Nanobody substitutions against a Mycolicibacterium DNA ligase

The surface that this nanobody covers on the ATP-dependent DNA ligase of Mycolicibacterium consists mostly of loops and short stretches of strand. It is rich in glycine and alanine, with aromatic and charged side chains scattered among them.

Target sequence: MRATTEAVIVGAFAGHRGEVGTLVLAAHDEAGQLVLLGQVGTGFSGAERRRLATLLAGTEVSAPPVAVGASMSGVQWFKPRYVGEVAYREYHAGKGLRHASWKGLRSEPASGVCLPRDAGAAPG

Starting nanobody sequence: QVQLQESGGGLVQPGGSLRLSCAASGSISGFRSVGWYRQDPGKGRELVALIKMFGGTKYAGSVKGRFTISRDNAKNTVYLEMSSLKPEDTAVYYCNANLNLGGGGTEDFWGQGTQVTVSS

All structures here are predictions, and each outcome is computed from the modelled interface rather than measured. Numbering runs sequentially along each chain, not by an antibody scheme, and residues belong to the binder unless marked as the target's. Each mutant is made from, and compared with, the best design so far.

What does Leu99Gly do in CDR3, the third binding loop?

Result: It is predicted to be damaging. Leu99 brushes target Gly74 and Ser73, while glycine keeps no lasting contact. Neighbouring Asn100 also loses its backbone hydrogen bond with target Gly74, perhaps because glycine loosens the loop.

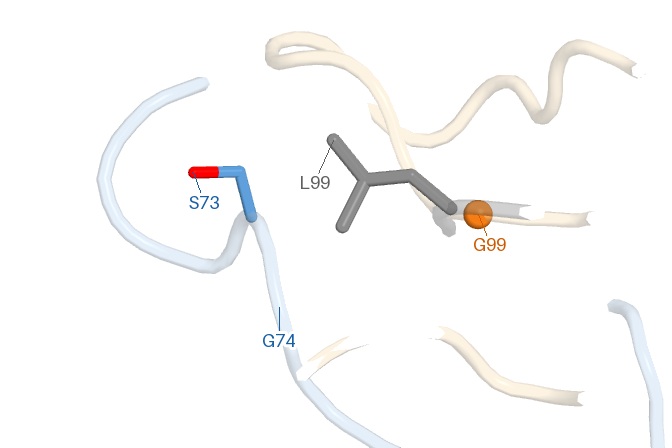
Leu99Gly is shown beside target Ser73 and Gly74, with the old residue gray, the new one orange and the target's residues blue. Throughout, dashed lines are the polar contacts of just the one model drawn; only those that persist from model to model count as bonds in the text.

How does Ser29Asn + Lys52Thr + Leu101Ile fare?

Result: This is a large predicted loss, and the mutant cannot be placed reliably. Ser29 and Leu101 only graze the target, whereas Lys52 in CDR2 forms a salt bridge with target Glu60. Removing that charge is a plausible cause, though it is not isolated here.

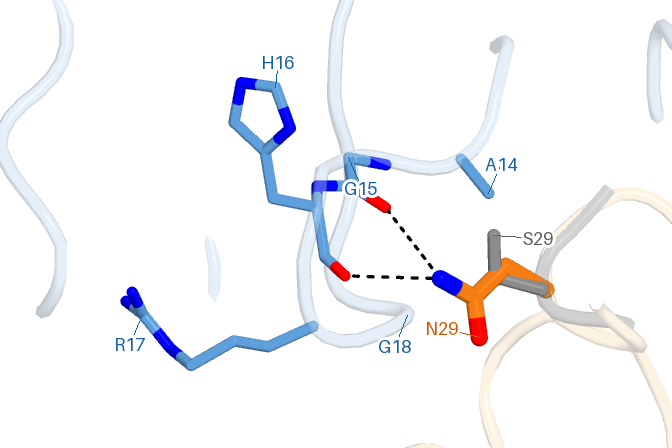
Ser29Asn is shown with target Ala14 through Gly18.

What follows from Ser29Met + Leu101Phe + Gly102Lys?

Result: The mutant is expected to be a much weaker binder. Met29 rests against target His16 and Arg17, and Lys102 against target Ala70 and Met72. However, Phe101 finds no stable partner, and Asn100 loses its backbone bond with target Gly74. The added packing apparently cannot offset a disturbed CDR3.

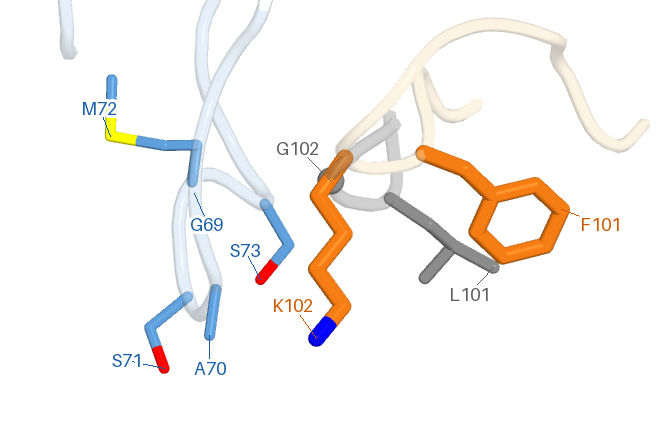
Gly102Lys and Leu101Phe appear beside target Gly69 through Ser73.

What is the effect of Gly103Ala?

Result: It is predicted to be advantageous and is carried forward. Like the glycine, Ala103 only skims target Pro64 and Val68, but the Gly102 backbone gains a hydrogen bond to target Trp77. The methyl group may act through the shape of the loop.

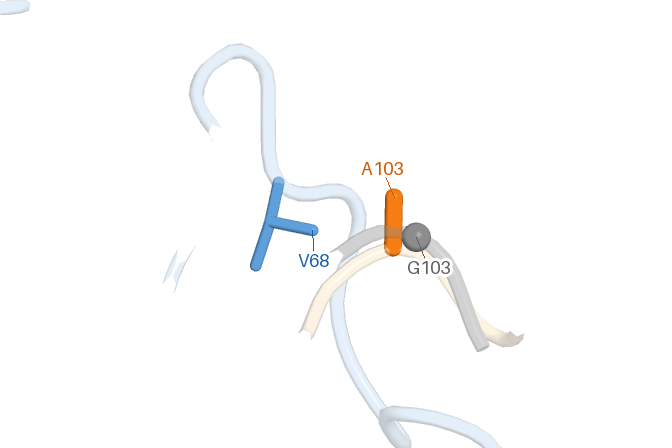
Gly103Ala is shown near target Val68.

How does Ser29Gly + Gly30Arg + Gly102Leu compare?

Result: It is predicted to be severely damaging, and no dependable binding arrangement emerges. Beforehand, Ser29 hydrogen bonds to the backbone of target Gly15, and Gly102 to target Trp77. Losing the serine hydroxyl or adding bulk at either glycine could be responsible.

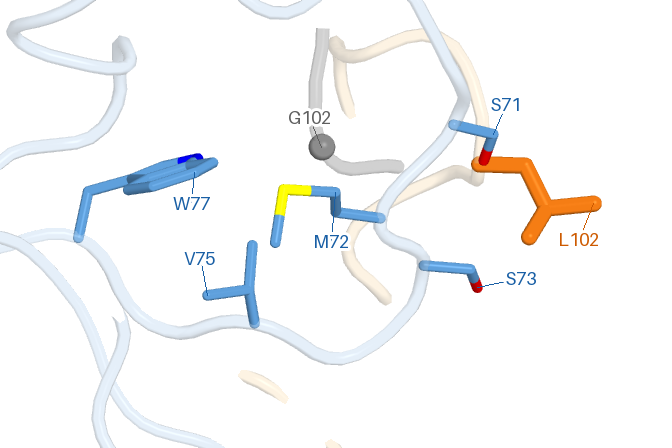
Gly102Leu, laid onto the earlier design's pose, is shown with target Ser71, Met72, Ser73, Val75 and Trp77.

What happens with Arg32Lys + Phe54Lys + Asn100Pro?

Result: A large predicted loss follows, with the binder's position left uncertain. Phe54 normally nestles among target Ala12, Ala14, Glu19, Val20, Gln76 and Phe78, a largely nonpolar patch unlikely to suit lysine. Proline also lacks the backbone NH that Asn100 may use to pair with target Gly74.

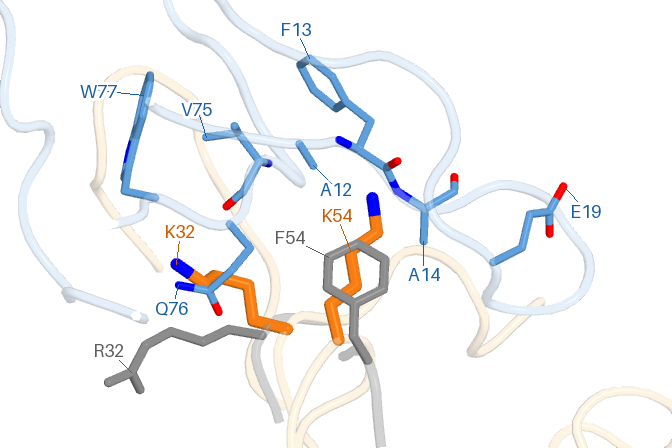
Phe54Lys and Arg32Lys, laid onto the earlier design's pose, appear with target Ala12 through Ala14, Glu19 and Val75 through Trp77.

What does Ser29Leu + Asn100Ser + Ala103Gly do?

Result: This is a predicted gain, and all three are kept, returning position 103 to glycine. Leu29 trades serine's hydrogen bond for packing against target His16. Ser100 retains asparagine's bonds to the backbone of target Gly74 and Val75 and adds one to target Trp77, as Gly102 loses its own bond to that residue. Arg32, Lys52 and Phe54 gain packing with target Ser62, Glu60 and Phe13, respectively. The small hydroxyl side chain seems well suited to position 100, but no single substitution can be credited.

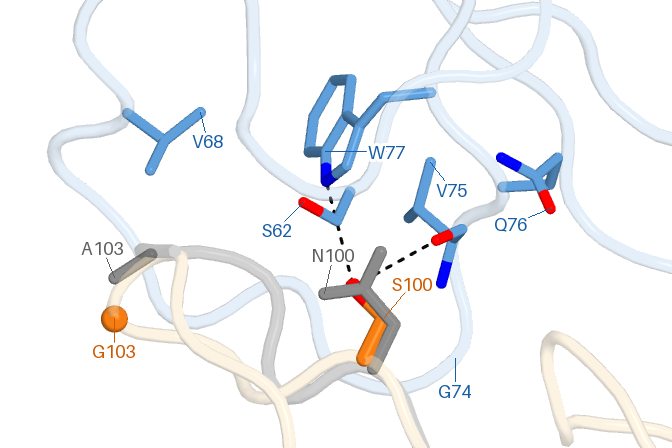
Asn100Ser and Ala103Gly are shown with target Ser62, Val68 and Gly74 through Trp77.

How does Gly30Leu + Phe54Leu fare?

Result: A much weaker binder is expected, and its placement is unreliable. Gly30 makes only slight contact with target Gly74, while Phe54 is extensively engaged. Leucine is hydrophobic but may be unable to replace the broad, flat ring, although Leu30 could also contribute.

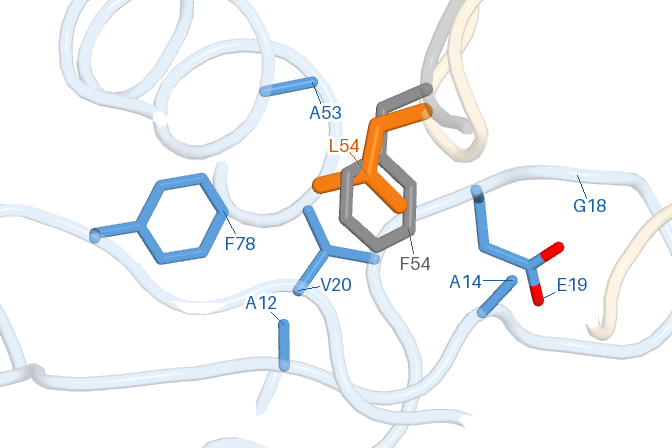
Phe54Leu is shown among target Ala12, Ala14, Gly18, Glu19, Val20, Ala53 and Phe78.

What comes of Leu99Tyr + Leu101Met?

Result: The mutant is expected to be a stronger binder and becomes the best design so far. Where Leu99 grazes target Gly74, Tyr99 lies against both target Ser73 and Gly74, small residues that plausibly leave room for a ring. Met101 stays as peripheral as leucine, and Gly102 loses a backbone bond to target Ser73. The contacts point to tyrosine, but its effect is not isolated.

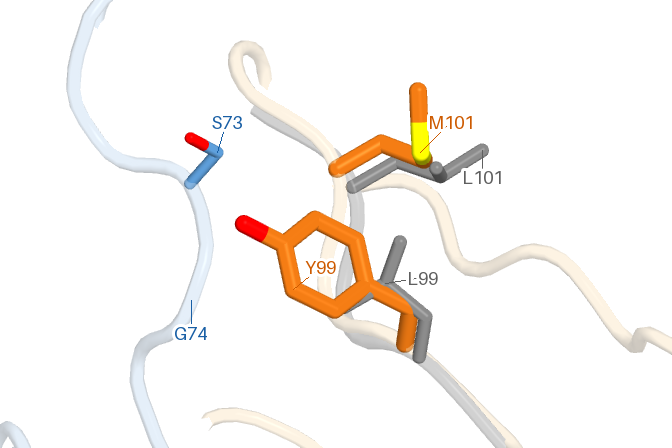
Leu99Tyr and Leu101Met appear beside target Ser73 and Gly74.

What is the effect of Leu29Gly + Thr106Leu?

Result: The pair is predicted to be highly damaging. Gly29 gives up the packing with target His16, and Leu106 only brushes target Ser62, where threonine fits closely. Lys52 and Ser100 also lose packing with target Glu60 and Val75, suggesting a wider loosening.

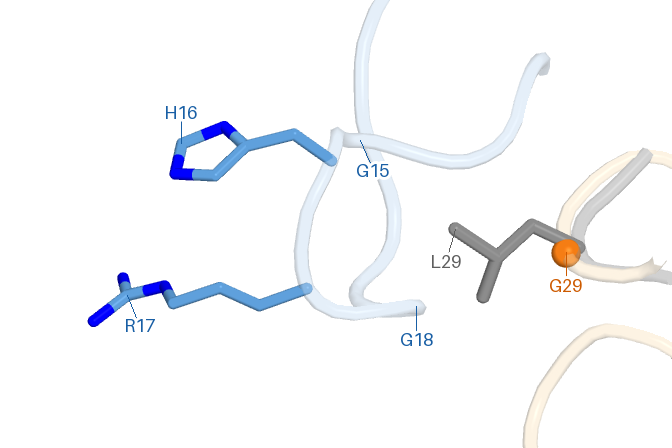
Leu29Gly is shown with target Gly15 through Gly18.

What does Lys52Gly do?

Result: It brings a large predicted loss. Lysine lies along target Glu60 and pairs with its negative charge, and glycine can do neither. Ser100 also loses its packing with target Val75 and its bond to target Trp77, so the salt bridge may help seat the whole binder.

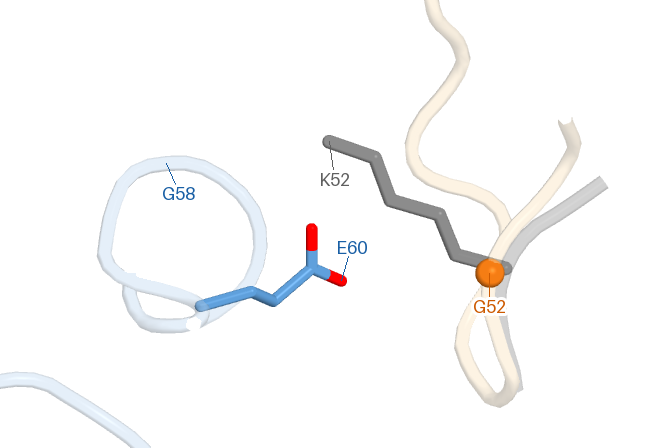
Lys52Gly is shown near target Gly58 and Glu60.

How does Leu29Met + Tyr99Asn compare?

Result: It is expected to be a far weaker binder. Met29 extends its contact from target His16 to Arg17 and Gly18, but Asn99 hardly reaches target Gly74, and Ser100 loses its bond to target Trp77. Removal of the tyrosine ring is a likely contributor.

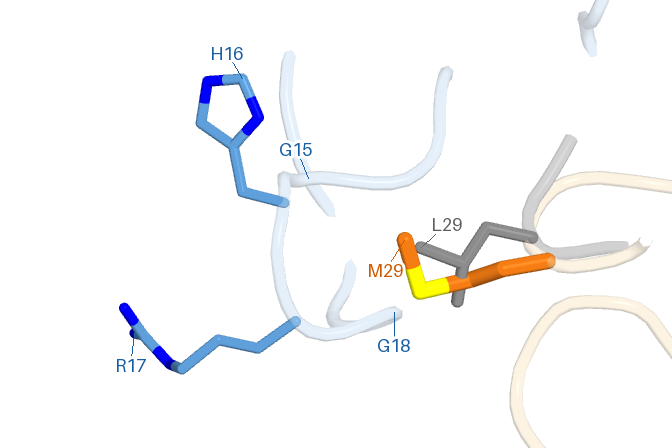
Leu29Met appears beside target Gly15 through Gly18.

What happens with Gly30Thr + Arg32Gln?

Result: This is a predicted loss. Thr30, like glycine, only skims target Gly74. Gln32 replaces arginine's packing against target Ser62 with hydrogen bonds to the backbone of target Ser62 and Val75, plus contact with target Gln76. Ser100 loses packing with target Val75, but with so much gained, the contacts do not clearly explain the outcome.

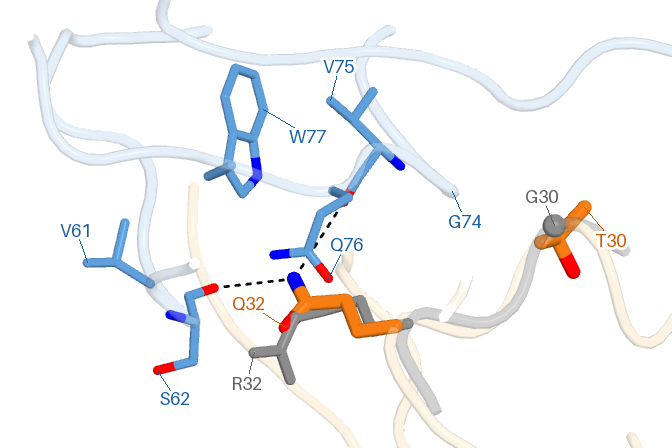
Arg32Gln and Gly30Thr are shown with target Val61, Ser62 and Gly74 through Trp77.

What follows from Arg32Asn + Gly102Phe + Gly103Leu?

Result: The predicted loss is large, and no trustworthy pose is found. In the best design so far, Arg32 leans on target Ser62, Gly102 skirts the target loop around Ala70, and Gly103 shares a backbone hydrogen bond with target Gly69. Bulky side chains may prevent this close approach.

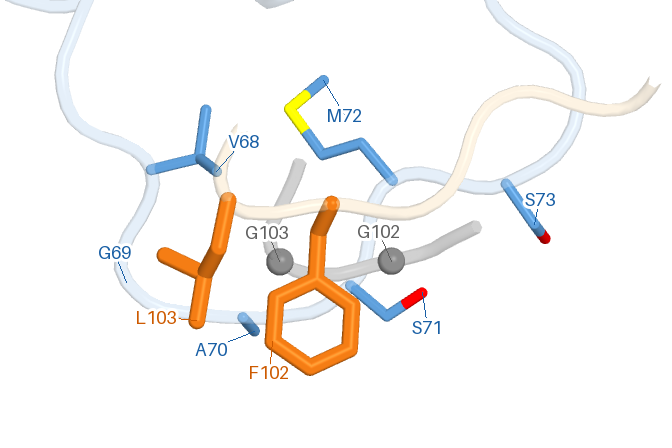
Gly102Phe and Gly103Leu appear with target Val68 through Ser73.

What is the effect of Gly30Ile?

Result: It is predicted to be tolerated, with essentially no change, and is not carried forward. Either residue only grazes target Gly74, suggesting that the side chain has room but little to grip. Leu29 gains contact with target Gly18 without evident benefit.

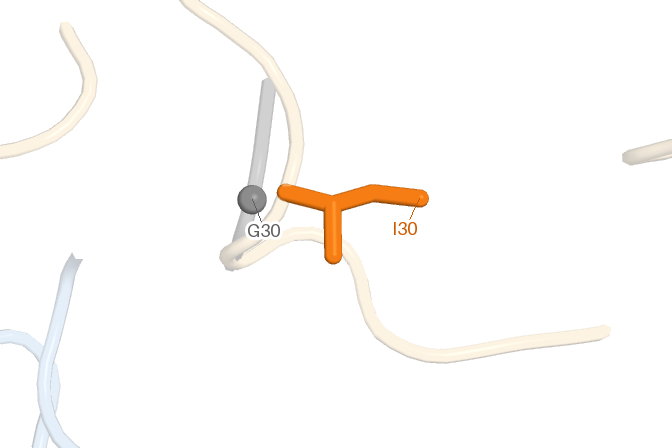
Gly30Ile is shown with no target residue near enough to draw.

How does Tyr99Arg + Ser100Asn + Met101Ile fare?

Result: It is predicted to be very damaging. Arg99 loses tyrosine's hold on target Ser73 and Gly74, and Ile101 remains marginal. Asn100 keeps the bonds to the target backbone but meets target Trp77 without hydrogen bonding, while Lys52 loses packing with target Glu60. These changes may add up.

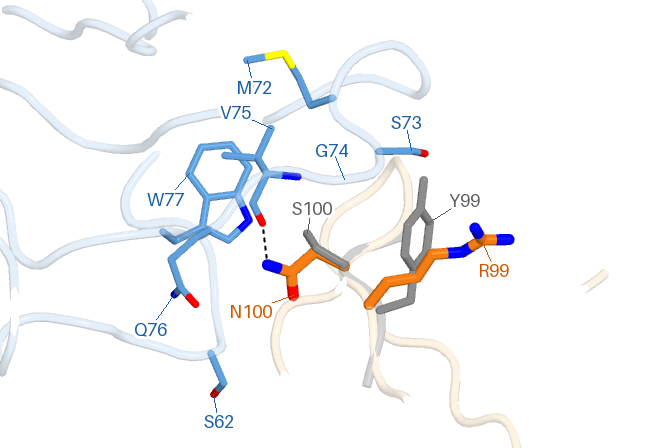
Ser100Asn and Tyr99Arg are shown with target Ser62 and Met72 through Trp77.

What does Arg32His do?

Result: A much weaker binder is expected. Histidine keeps arginine's contact with target Ser62 and adds packing and a hydrogen bond with target Gln76, while Lys52 loses packing with target Glu60. These contacts do not account for so large an effect, though arginine's length or charge may matter.

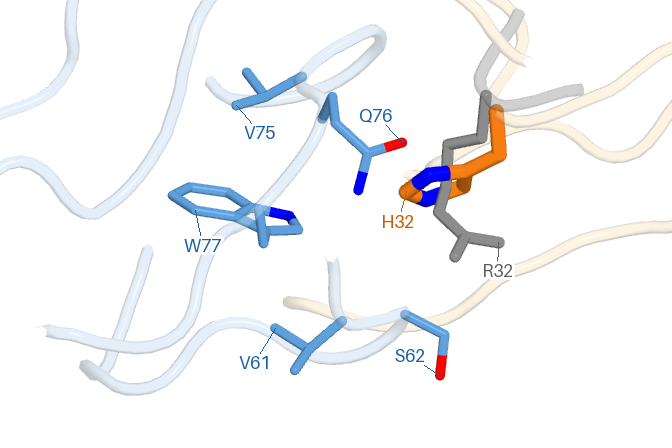
Arg32His appears with target Val61, Ser62 and Val75 through Trp77.

The best design overall carries Ser29Leu + Leu99Tyr + Asn100Ser + Leu101Met. It is expected to be a much stronger binder than the starting nanobody, and its interface is modelled with confidence.

Final sequence: QVQLQESGGGLVQPGGSLRLSCAASGSILGFRSVGWYRQDPGKGRELVALIKMFGGTKYAGSVKGRFTISRDNAKNTVYLEMSSLKPEDTAVYYCNANYSMGGGGTEDFWGQGTQVTVSS

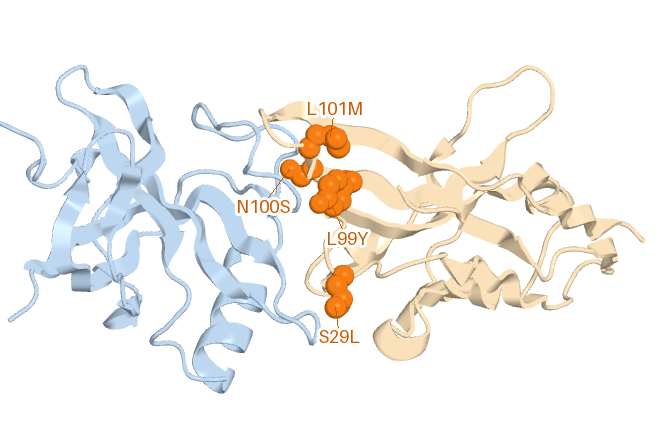
The whole final complex is shown with the target pale blue, the binder pale orange and the side chains that differ from the start as orange spheres.

Against this target, the predictions favor a CDR2 with positively charged Lys52 at target Glu60 and aromatic Phe54 in the patch around target Ala12, Val20 and Phe78. Met53 lies against target Ala14 and Gln76 but is never varied. In CDR3, they favor a ring at 99 over target Ser73 and Gly74, and a small hydrogen-bonding serine at 100 that engages target Gly74, Val75 and Trp77. Nonpolar Leu29 against target His16, with Arg32 and Thr106 against target Ser62, completes the interface.

The predictions argue most directly against glycine at 52 or 99 and histidine at 32. Combined substitutions also suggest avoiding bulk at 102 and any replacement of Phe54 or Arg32. Extra contacts alone are a poor guide, since several mutants that add them while disturbing Lys52 or position 100 are predicted losses.